Interviewer: The starting design is a nanobody against a C2H2-type domain-containing protein from Nitrosopumilaceae.

Target sequence: MITVDCTNAPVIKDQMLIHVADKLGALPILKSEKFILTNPDDSKSINKSDVLHAISDFLKSVNLQEDFQIIPKGDNIKIEPLDVKDMKERLENITVKKKELFFECAHCGFITQYETELKSHKLIHYI

Starting nanobody: DVQLQASGGGSVQAGGSLRLSCVASQNISDFFPMGWYRQVPGSQRERVALIQFDSTKSAGSVEGRFTISRDNAKNSIYLQMNNLKPEDSAVYYCRADYEDTYWGQGTQVTVSS

Backbone model:
């Protein structure tokens, strides 16, 4: 699994998660200051290089590629702003195109933006 | 473990040009965040230029005069410095962030009026 630490970039965390998980077919776990990417197939791992390229592509798509560094350290990738003082105001004005999709488990009301996560979740209900 | 070796410094008159090189001890890829920093005695190191993937950013004081580039086949980054000014005189360091932060040994640039 790969962890993407957004402690210093919280405003882009959710949209970045959607982009990266969708591009890689990864199973995401959303946390308050980070997200975790896993493979739906337990026998396979997530490729770190593919995660890094997907993050770079996201930043380009929202014109933030010059505002953040992507710092890989093992299975942890940290997103660091290059100029913190003006970043909050600028990011509040950003418009990010995102897929307005959510997937809901009809059995328990579990909600996710990721189809692969819902599929894996639904398996717990067939016992 | 990455070792960085910076070179290409020297003495030049104002208006001149220099090209700095930084060679990494292992294969670097375009996701490797790298950059050039400079330090004047009595001051802290300041960021001059950064590169990651195909994205670059230069400090405002050198914008339009300095260009950072990368050649992954040679495991190297470069700083093309044009229209040099006396205030550009400093020790220039390359930096890489991969698993840890690594600094080169620095190369002196001296610009005389």
């Amino acid at each position: 699994m790969i962890t993407v630490d957004c402690t210093n970039a919280p405003v882009i965390k959710d949209q970045m998660l959607i982009h990266v998980a969708d591009k890689l077919g990864a199973l995401p776990i959303l946390k308050s200051e980070k997200f975790i990417l896993t493979n739906p197939d337990d026998s396979k791992s997530i490729n770190k290089s593919d995660v890094l390229h997907a993050i770079s592509d996201f930043l380009k798509s929202v014109n933030l590629q010059e505002d953040f560094q992507i710092i890989p350290k093992g299975d942890n990738i940290k997103i660091e702003p290059l100029d913190v003082k003006d970043m909050k105001e600028r990011l509040e004005n950003i418009t990010v195109k995102k897929k307005e999709l959510f997937f809901e488990c009809a059995h328990c009301g579990f909600i996710t933006q990721y189809e692969t996560e819902l599929k894996s979740h639904k398996l717990i209900h067939y016992i | 473990d990455v070792q960085l070796q910076a070179s290409g410094g020297g003495s030049v008159q104002a208006g001149g040009s220099l090209r700095l090189s930084c060679v990494a001890s292992q294969n670097i890829s375009d996701f490797f965040p790298m950059g050039w920093y400079r330090q004047v005695p009595g001051s802290q190191r300041e960021r001059v230029a950064l590169i990651q993937f195909d994205s670059t950013k230069s400090a405002g004081s050198v914008e339009g005069r300095f260009t950072i580039s990368r050649d992954n086949a040679k495991n190297s980054i470069y700083l093309q410095m044009n229209n040099l000014k006396p205030e550009d005189s400093a020790v220039y360091y390359c930096r890489a962030d991969y698993e840890d932060t690594y600094w080169g040994q620095g190369t002196q640039v001296t610009v005389s009026s």

How does it sit?

Designer: Every verdict on binding here, like every structure, comes from prediction rather than measurement. Numbering runs sequentially along each chain, not by an antibody scheme.

In the binder's CDR1 loop, Phe31 rests on target Leu52 and Pro72. In CDR2, Phe53 lies against a target helix, Gln52 hydrogen-bonds to the backbone of target Ile70 in a strand, and Asp54 pairs with target Lys60. In CDR3, Glu99 forms a salt bridge with target Lys48. Each step makes swaps in the best binder so far, the parent.

Interviewer: Where does Asp30→Glu with Phe31→Glu stand relative to the start?

Designer: Ahead in predicted binding, so it becomes the parent. Glu31 gives up target Pro72 but keeps Leu52 and hydrogen-bonds to Ser49, suggesting that this part of the helix suits a polar tip. Position 30 loses its faint touch on target His53. The two effects can't be separated.

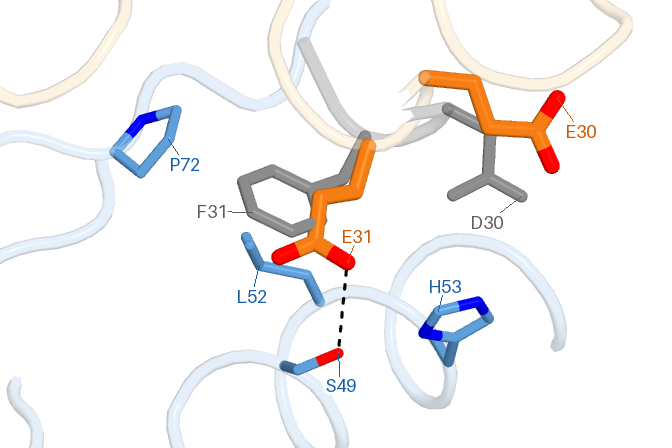
Asp30→Glu and Phe31→Glu by target Ser49, Leu52, His53 and Pro72, with old side chains gray, new ones orange and target residues blue. Here and below, any dashes link polar atoms that lie close in one sampled model; the text goes by what most predictions agree on, which may be fewer bonds.

Interviewer: How would you categorise Pro33→Ile with Asp54→Ser?

Designer: Affinity-neutral in the model, so the parent stays. In CDR1, Ile33 keeps target Gln69 and trades Pro72 for Ile71. Ser54 loses the salt bridge and only grazes target Lys60. Gains and losses, including shifts in nearby packing, may cancel.

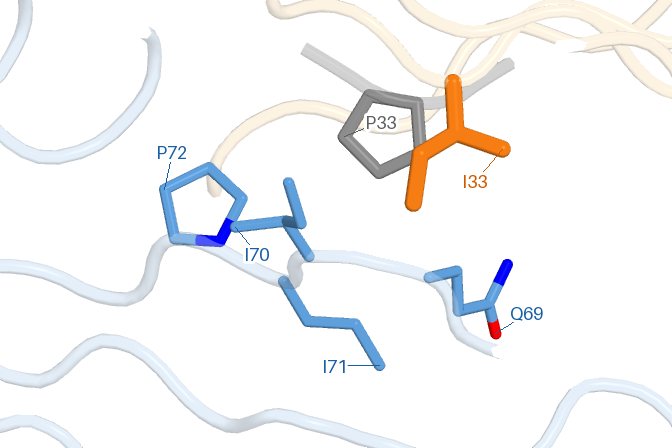
Pro33→Ile by target Gln69, Ile71 and Pro72.

Interviewer: Does Asp97→Glu with Glu99→Asp make a stronger binder?

Designer: Yes, it is predicted to be stronger, and both CDR3 swaps carry forward. Glu97 retains the packing on target Ile71 and the salt bridge to Lys73. Asp99 keeps its bonds to target Lys48 and Gly74 and adds a backbone-to-backbone hydrogen bond with Pro72. Its shorter side chain may draw the loop closer. Binder Glu30 also gains a hydrogen bond to target His53.

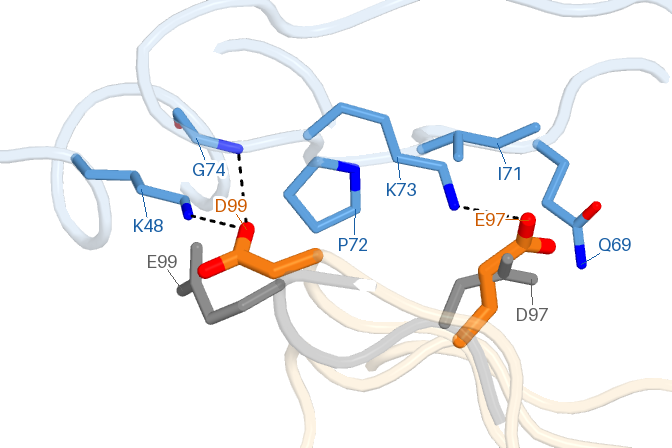
Asp97→Glu and Glu99→Asp by target Lys48, Ile71, Pro72, Lys73 and Gly74.

Interviewer: What happens with Glu31→Phe and Gln52→Trp?

Designer: Predicted binding gets much weaker, and no reliable pose emerges. The parent's side chains hydrogen-bond to target Ser49 and the Ile70 backbone. Replacing both with bulky rings plausibly costs those bonds.

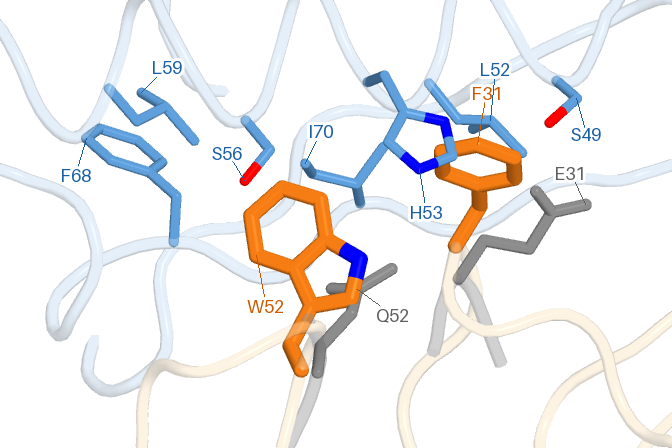
Glu31→Phe and Gln52→Trp laid onto the parent's pose, near target Ser49, Leu52 and Ile70.

Interviewer: Should I expect Gln52→Trp with Tyr98→Leu to leave binding intact or change it?

Designer: Expect a large change for the worse. Trp52 packs against target Ile55, Ser56, Leu59 and Ile70, but the backbone hydrogen bond is gone. In CDR3, Tyr98 rests on target Lys48 and Pro72, whereas Leu98 only brushes Pro72 and Lys73. The added bulk apparently cannot repay these losses.

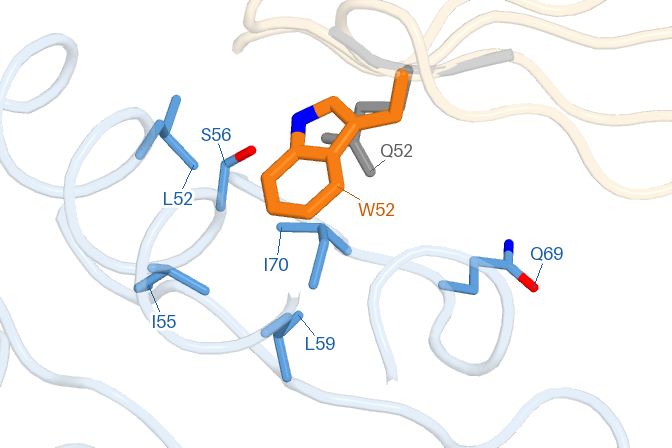
Gln52→Trp by target Ile55, Ser56, Leu59 and Ile70.

Interviewer: After Tyr98→Ser and Asp99→Phe, does it bind more or less avidly?

Designer: Far less avidly, the prediction says. Ser98 finds a hydrogen bond to the backbone of target Pro72, but Phe99 makes no lasting contact. Losing the aspartate's links to target Lys48, Pro72 and Gly74 is a likely cost.

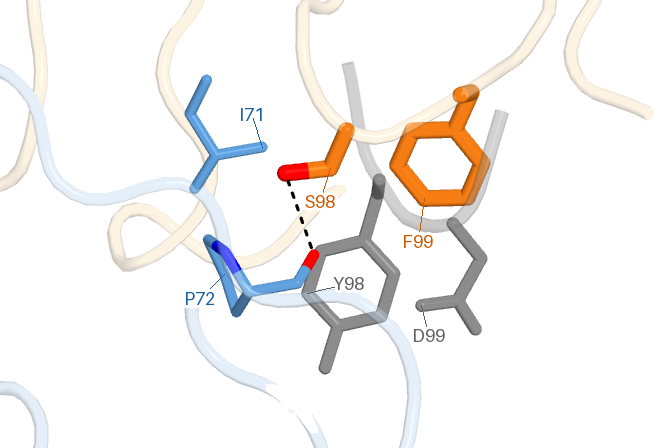
Tyr98→Ser and Asp99→Phe near target Ile71 and Pro72, with the parent laid onto the new pose.

Interviewer: Where does Glu30→Ile with Phe53→Leu stand against the parent?

Designer: Far behind in predicted binding. Ile30 cannot keep the hydrogen bond to target His53. Leu53 still meets target Leu52 and His53 but loses Ser56, so it may cover the helix less well than a flat ring.

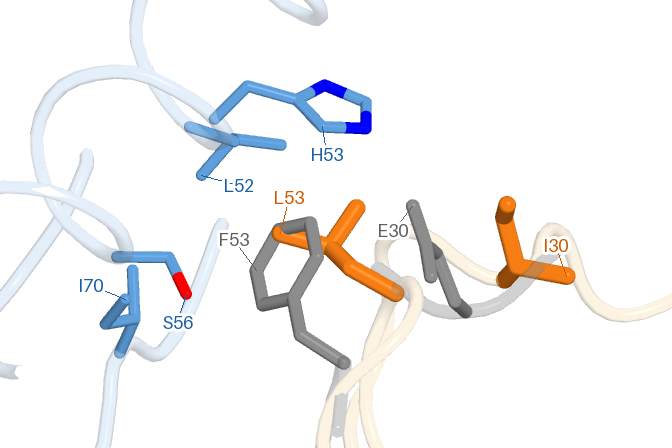
Glu30→Ile and Phe53→Leu by target Leu52, His53 and Ser56.

Interviewer: Which category fits Phe53→Glu with Ser55→Asn?

Designer: Strongly affinity-reducing, as computed, with no dependable placement of the binder. In the parent, Phe53 covers the target helix around Leu52, and Ser55 in CDR2 touches target Gln65. Burying a charge where the ring sits is probably costly.

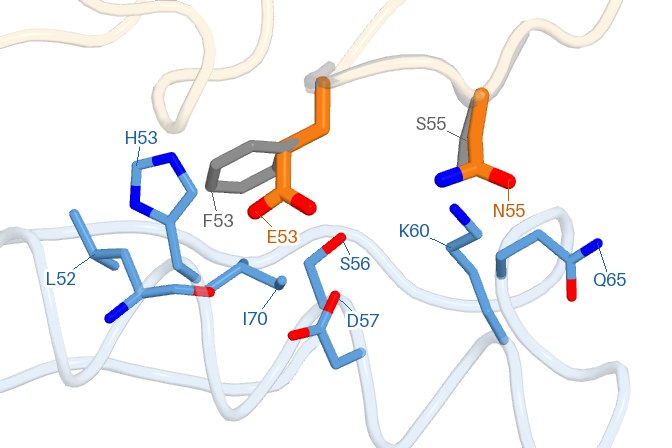
Phe53→Glu and Ser55→Asn laid onto the parent's pose, near target Leu52, His53, Ser56 and Gln65.

Interviewer: Is the variant with Asp54→Gly and Ser55→Thr a stronger binder?

Designer: Yes, stronger by prediction, and it becomes the parent. Gly54 gives up the salt bridge to target Lys60, but the backbone of binder Phe53 now hydrogen-bonds to that lysine. Thr55 extends the packing from target Gln65 to Glu66. Glycine's flexibility may let the loop settle while threonine's methyl adds surface. Binder Glu30 loses its hydrogen bond, which therefore seems dispensable.

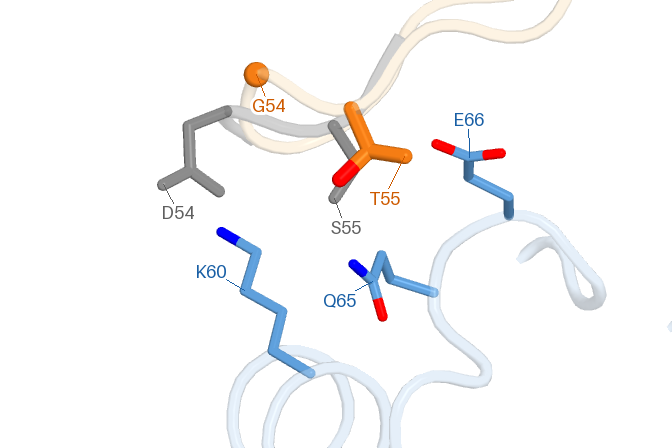
Asp54→Gly and Ser55→Thr by target Lys60, Gln65 and Glu66.

Interviewer: What happens if we go with Asp99→Leu and Asp100→Thr?

Designer: Modelled binding weakens sharply, and the pose is uncertain. In the parent's CDR3, Asp100 only skims target Lys73, while Asp99 pairs with target Lys48. Removing both acids probably reduces attraction to these lysines.

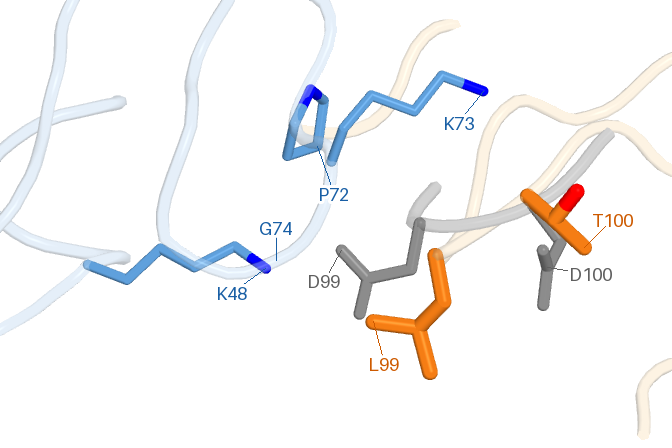
Asp99→Leu and Asp100→Thr laid onto the parent's pose, near target Lys48 and Lys73.

Interviewer: Does Phe53→Leu with Asp99→Glu preserve binding or change it?

Designer: It changes predicted binding, much for the worse. Leu53 loses target Ser56 and Ile70, along with the backbone bond to Lys60. Glu99 keeps its salt bridge but loses the backbone bond to target Pro72. Both swaps conserve general character, so shape and length seem to matter.

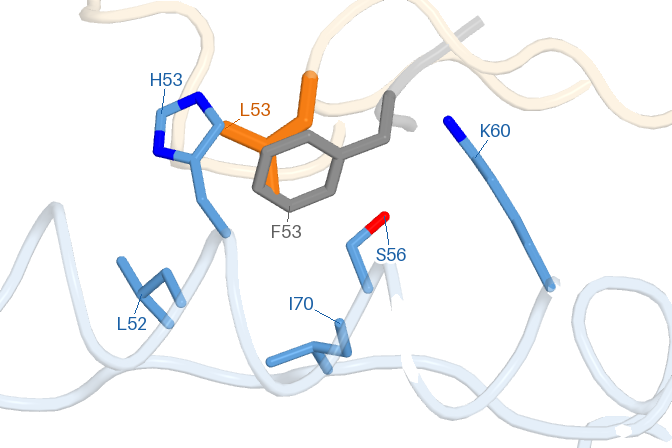
Phe53→Leu by target Leu52, His53, Ser56, Lys60 and Ile70.

Interviewer: After Thr55→Val and Glu97→Asp, is binding more or less avid?

Designer: Much less avid in the model. Val55 touches target Gln65 and Glu66 as threonine does. Asp97 keeps target Ile71 but loses the Lys73 salt bridge, and binder Phe53 loses its hold on target Lys60 and Ile70. Shorter reach may contribute, though Asp97 does make that bridge in an earlier parent.

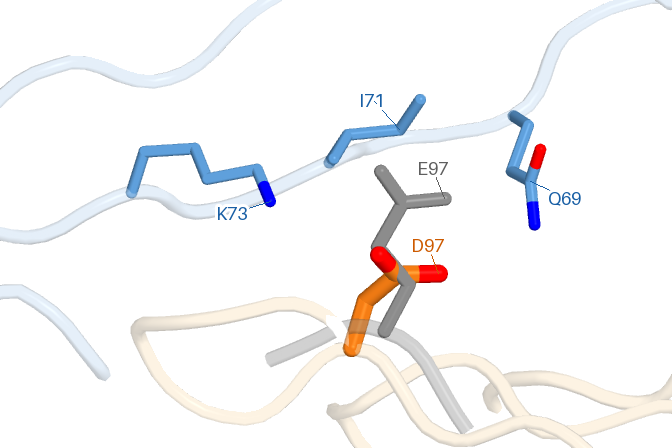
Glu97→Asp by target Gln69, Ile71 and Lys73.

Interviewer: Where does the step with Glu31→Gly and Phe53→Leu stand?

Designer: Far behind the parent in computed binding, without a trustworthy pose. Glycine has no side chain to offer target Ser49 or Leu52, and leucine again replaces the ring on the helix. Either could be responsible.

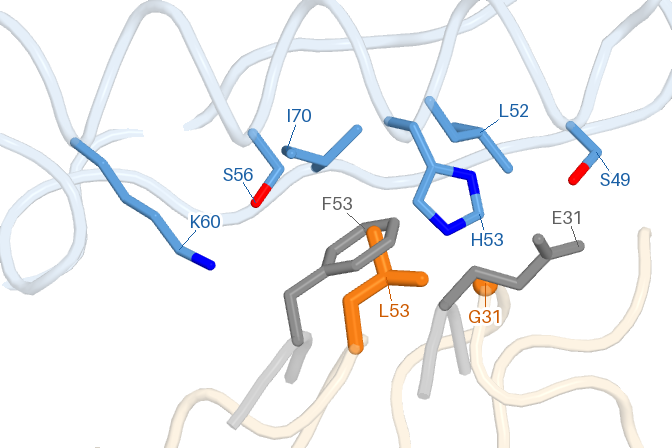
Glu31→Gly and Phe53→Leu by target Ser49, Leu52, His53 and Ser56.

Interviewer: How would you classify Gln52→Glu with Asp99→His?

Designer: As strongly affinity-reducing in the prediction, which finds no convincing pose. A charged glutamate cannot donate glutamine's hydrogen bond to the target's Ile70 backbone, and histidine lacks the negative charge that pairs with target Lys48. Both losses are inferred from the parent.

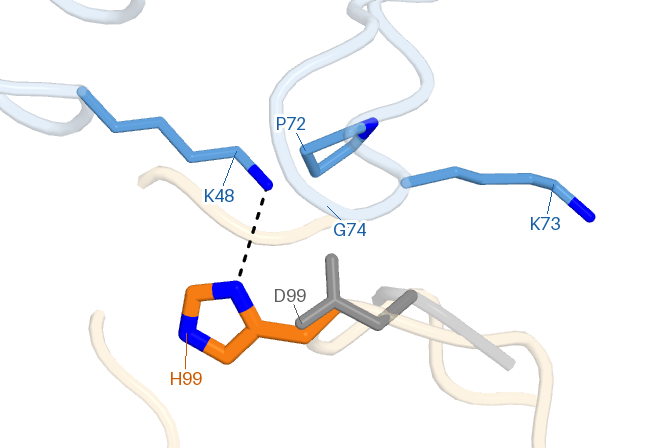
Asp99→His by target Lys48, Pro72, Lys73 and Gly74.

Interviewer: Does Glu31→Phe with Glu97→Asn give a stronger binder?

Designer: No, it is predicted to be far weaker, and its placement is unresolved. The swaps remove the acids that engage target Ser49 and Lys73. The starting design docks with Phe31, so that ring alone may not explain the result.

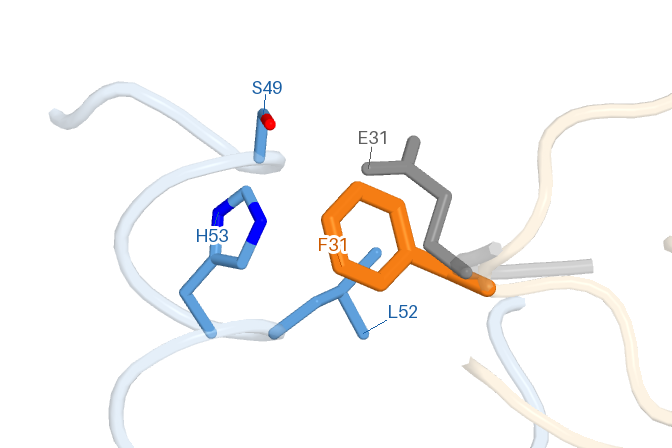
Glu31→Phe by target Ser49, Leu52 and His53.

Interviewer: What happens to binding with Leu50→His and Tyr98→Phe?

Designer: It is roughly unchanged in the model, and the parent stays. In CDR2, His50 keeps target Leu82 and adds Gln69. Phe98 no longer holds tyrosine's contacts with target Lys48, Leu52 and Pro72. The contacts don't readily explain why that costs so little.

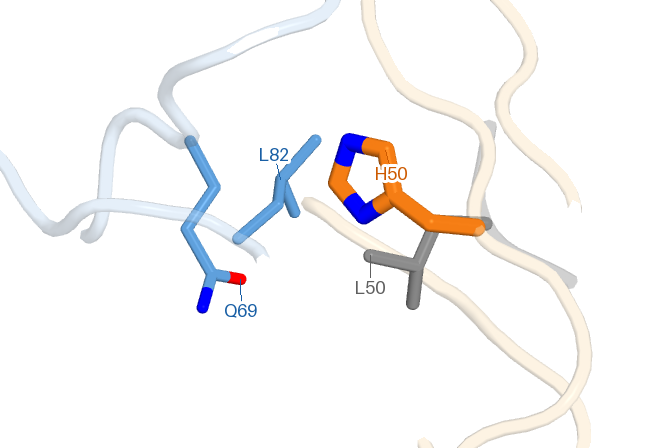
Leu50→His by target Gln69 and Leu82.

Interviewer: Should I expect Phe53→His with Tyr98→Glu to leave binding intact or change it?

Designer: Expect it to become much worse, with no credible pose. Both parent rings touch target Leu52, with Phe53 also on target Ile70 and Tyr98 on target Pro72. A more polar ring and an acid probably suit these nonpolar surfaces poorly.

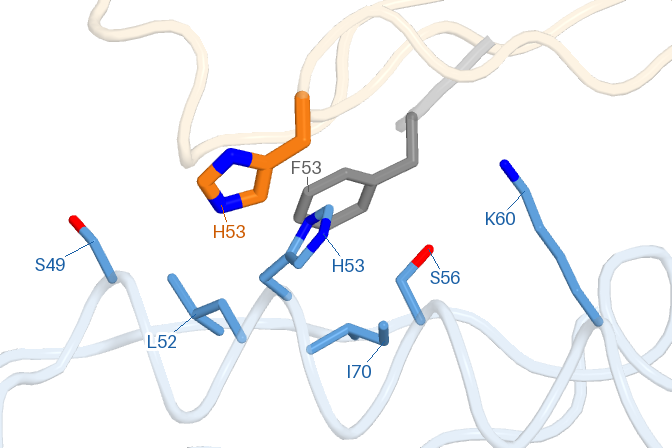
Phe53→His by target Leu52, His53, Ser56 and Ile70.

Interviewer: After Glu97→Gln and Asp99→Trp, does it bind more or less avidly?

Designer: Far less avidly, by prediction. Gln97 keeps target Ile71 and hydrogen-bonds to the Pro72 backbone, while Trp99 lies against target Lys48, Leu52 and Pro72. The salt bridges to target Lys48 and Lys73 both vanish, and the new packing apparently cannot replace them.

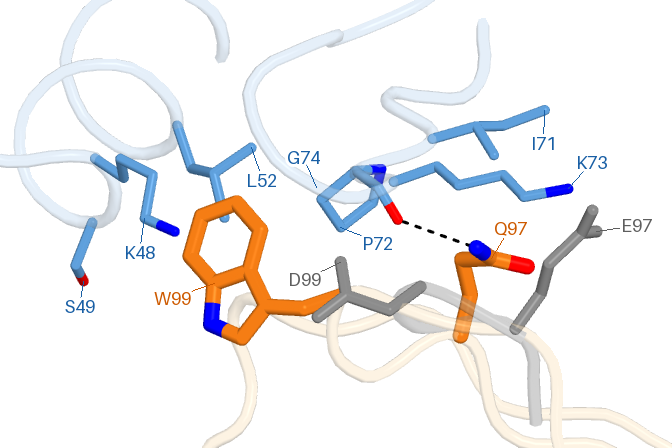
Glu97→Gln and Asp99→Trp by target Lys48, Leu52, Ile71, Pro72 and Lys73.

Interviewer: Which design is best overall?

Designer: The one carrying Asp30→Glu, Phe31→Glu, Asp54→Gly, Ser55→Thr, Asp97→Glu and Glu99→Asp. It is predicted to bind far better than the start, with a confidently modelled interface.

Final nanobody: DVQLQASGGGSVQAGGSLRLSCVASQNISEEFPMGWYRQVPGSQRERVALIQFGTTKSAGSVEGRFTISRDNAKNSIYLQMNNLKPEDSAVYYCRAEYDDTYWGQGTQVTVSS

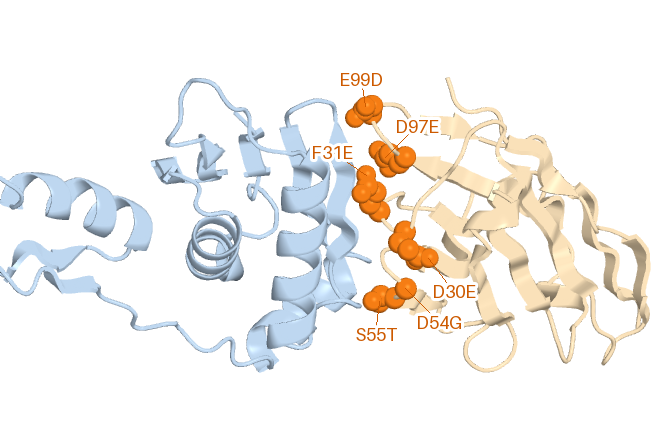
The whole final complex, with the target pale blue, the binder pale orange and side chains that differ from the start as orange spheres.

Interviewer: What does this target want from a binder?

Designer: The swaps come in pairs, so preferences at single positions are inferences. The predictions favor two acids in CDR3: Glu97 for target Lys73, and Asp99 for target Lys48 and the backbone at Pro72 and Gly74. They favor Phe53 against the target helix, Glu31 hydrogen-bonding to target Ser49, and the amide of Gln52 on the target's Ile70 backbone. Flexible Gly54 with small Thr55 suits the patch around target Lys60, Gln65 and Glu66, and binder position 98 fares best with an aromatic ring.

Binder positions 33 and 50 appear to allow some change. The predictions argue against removing the acids at 97 and 99, putting leucine or a polar residue at 53, or trading the hydrogen bond at 52 for bulk.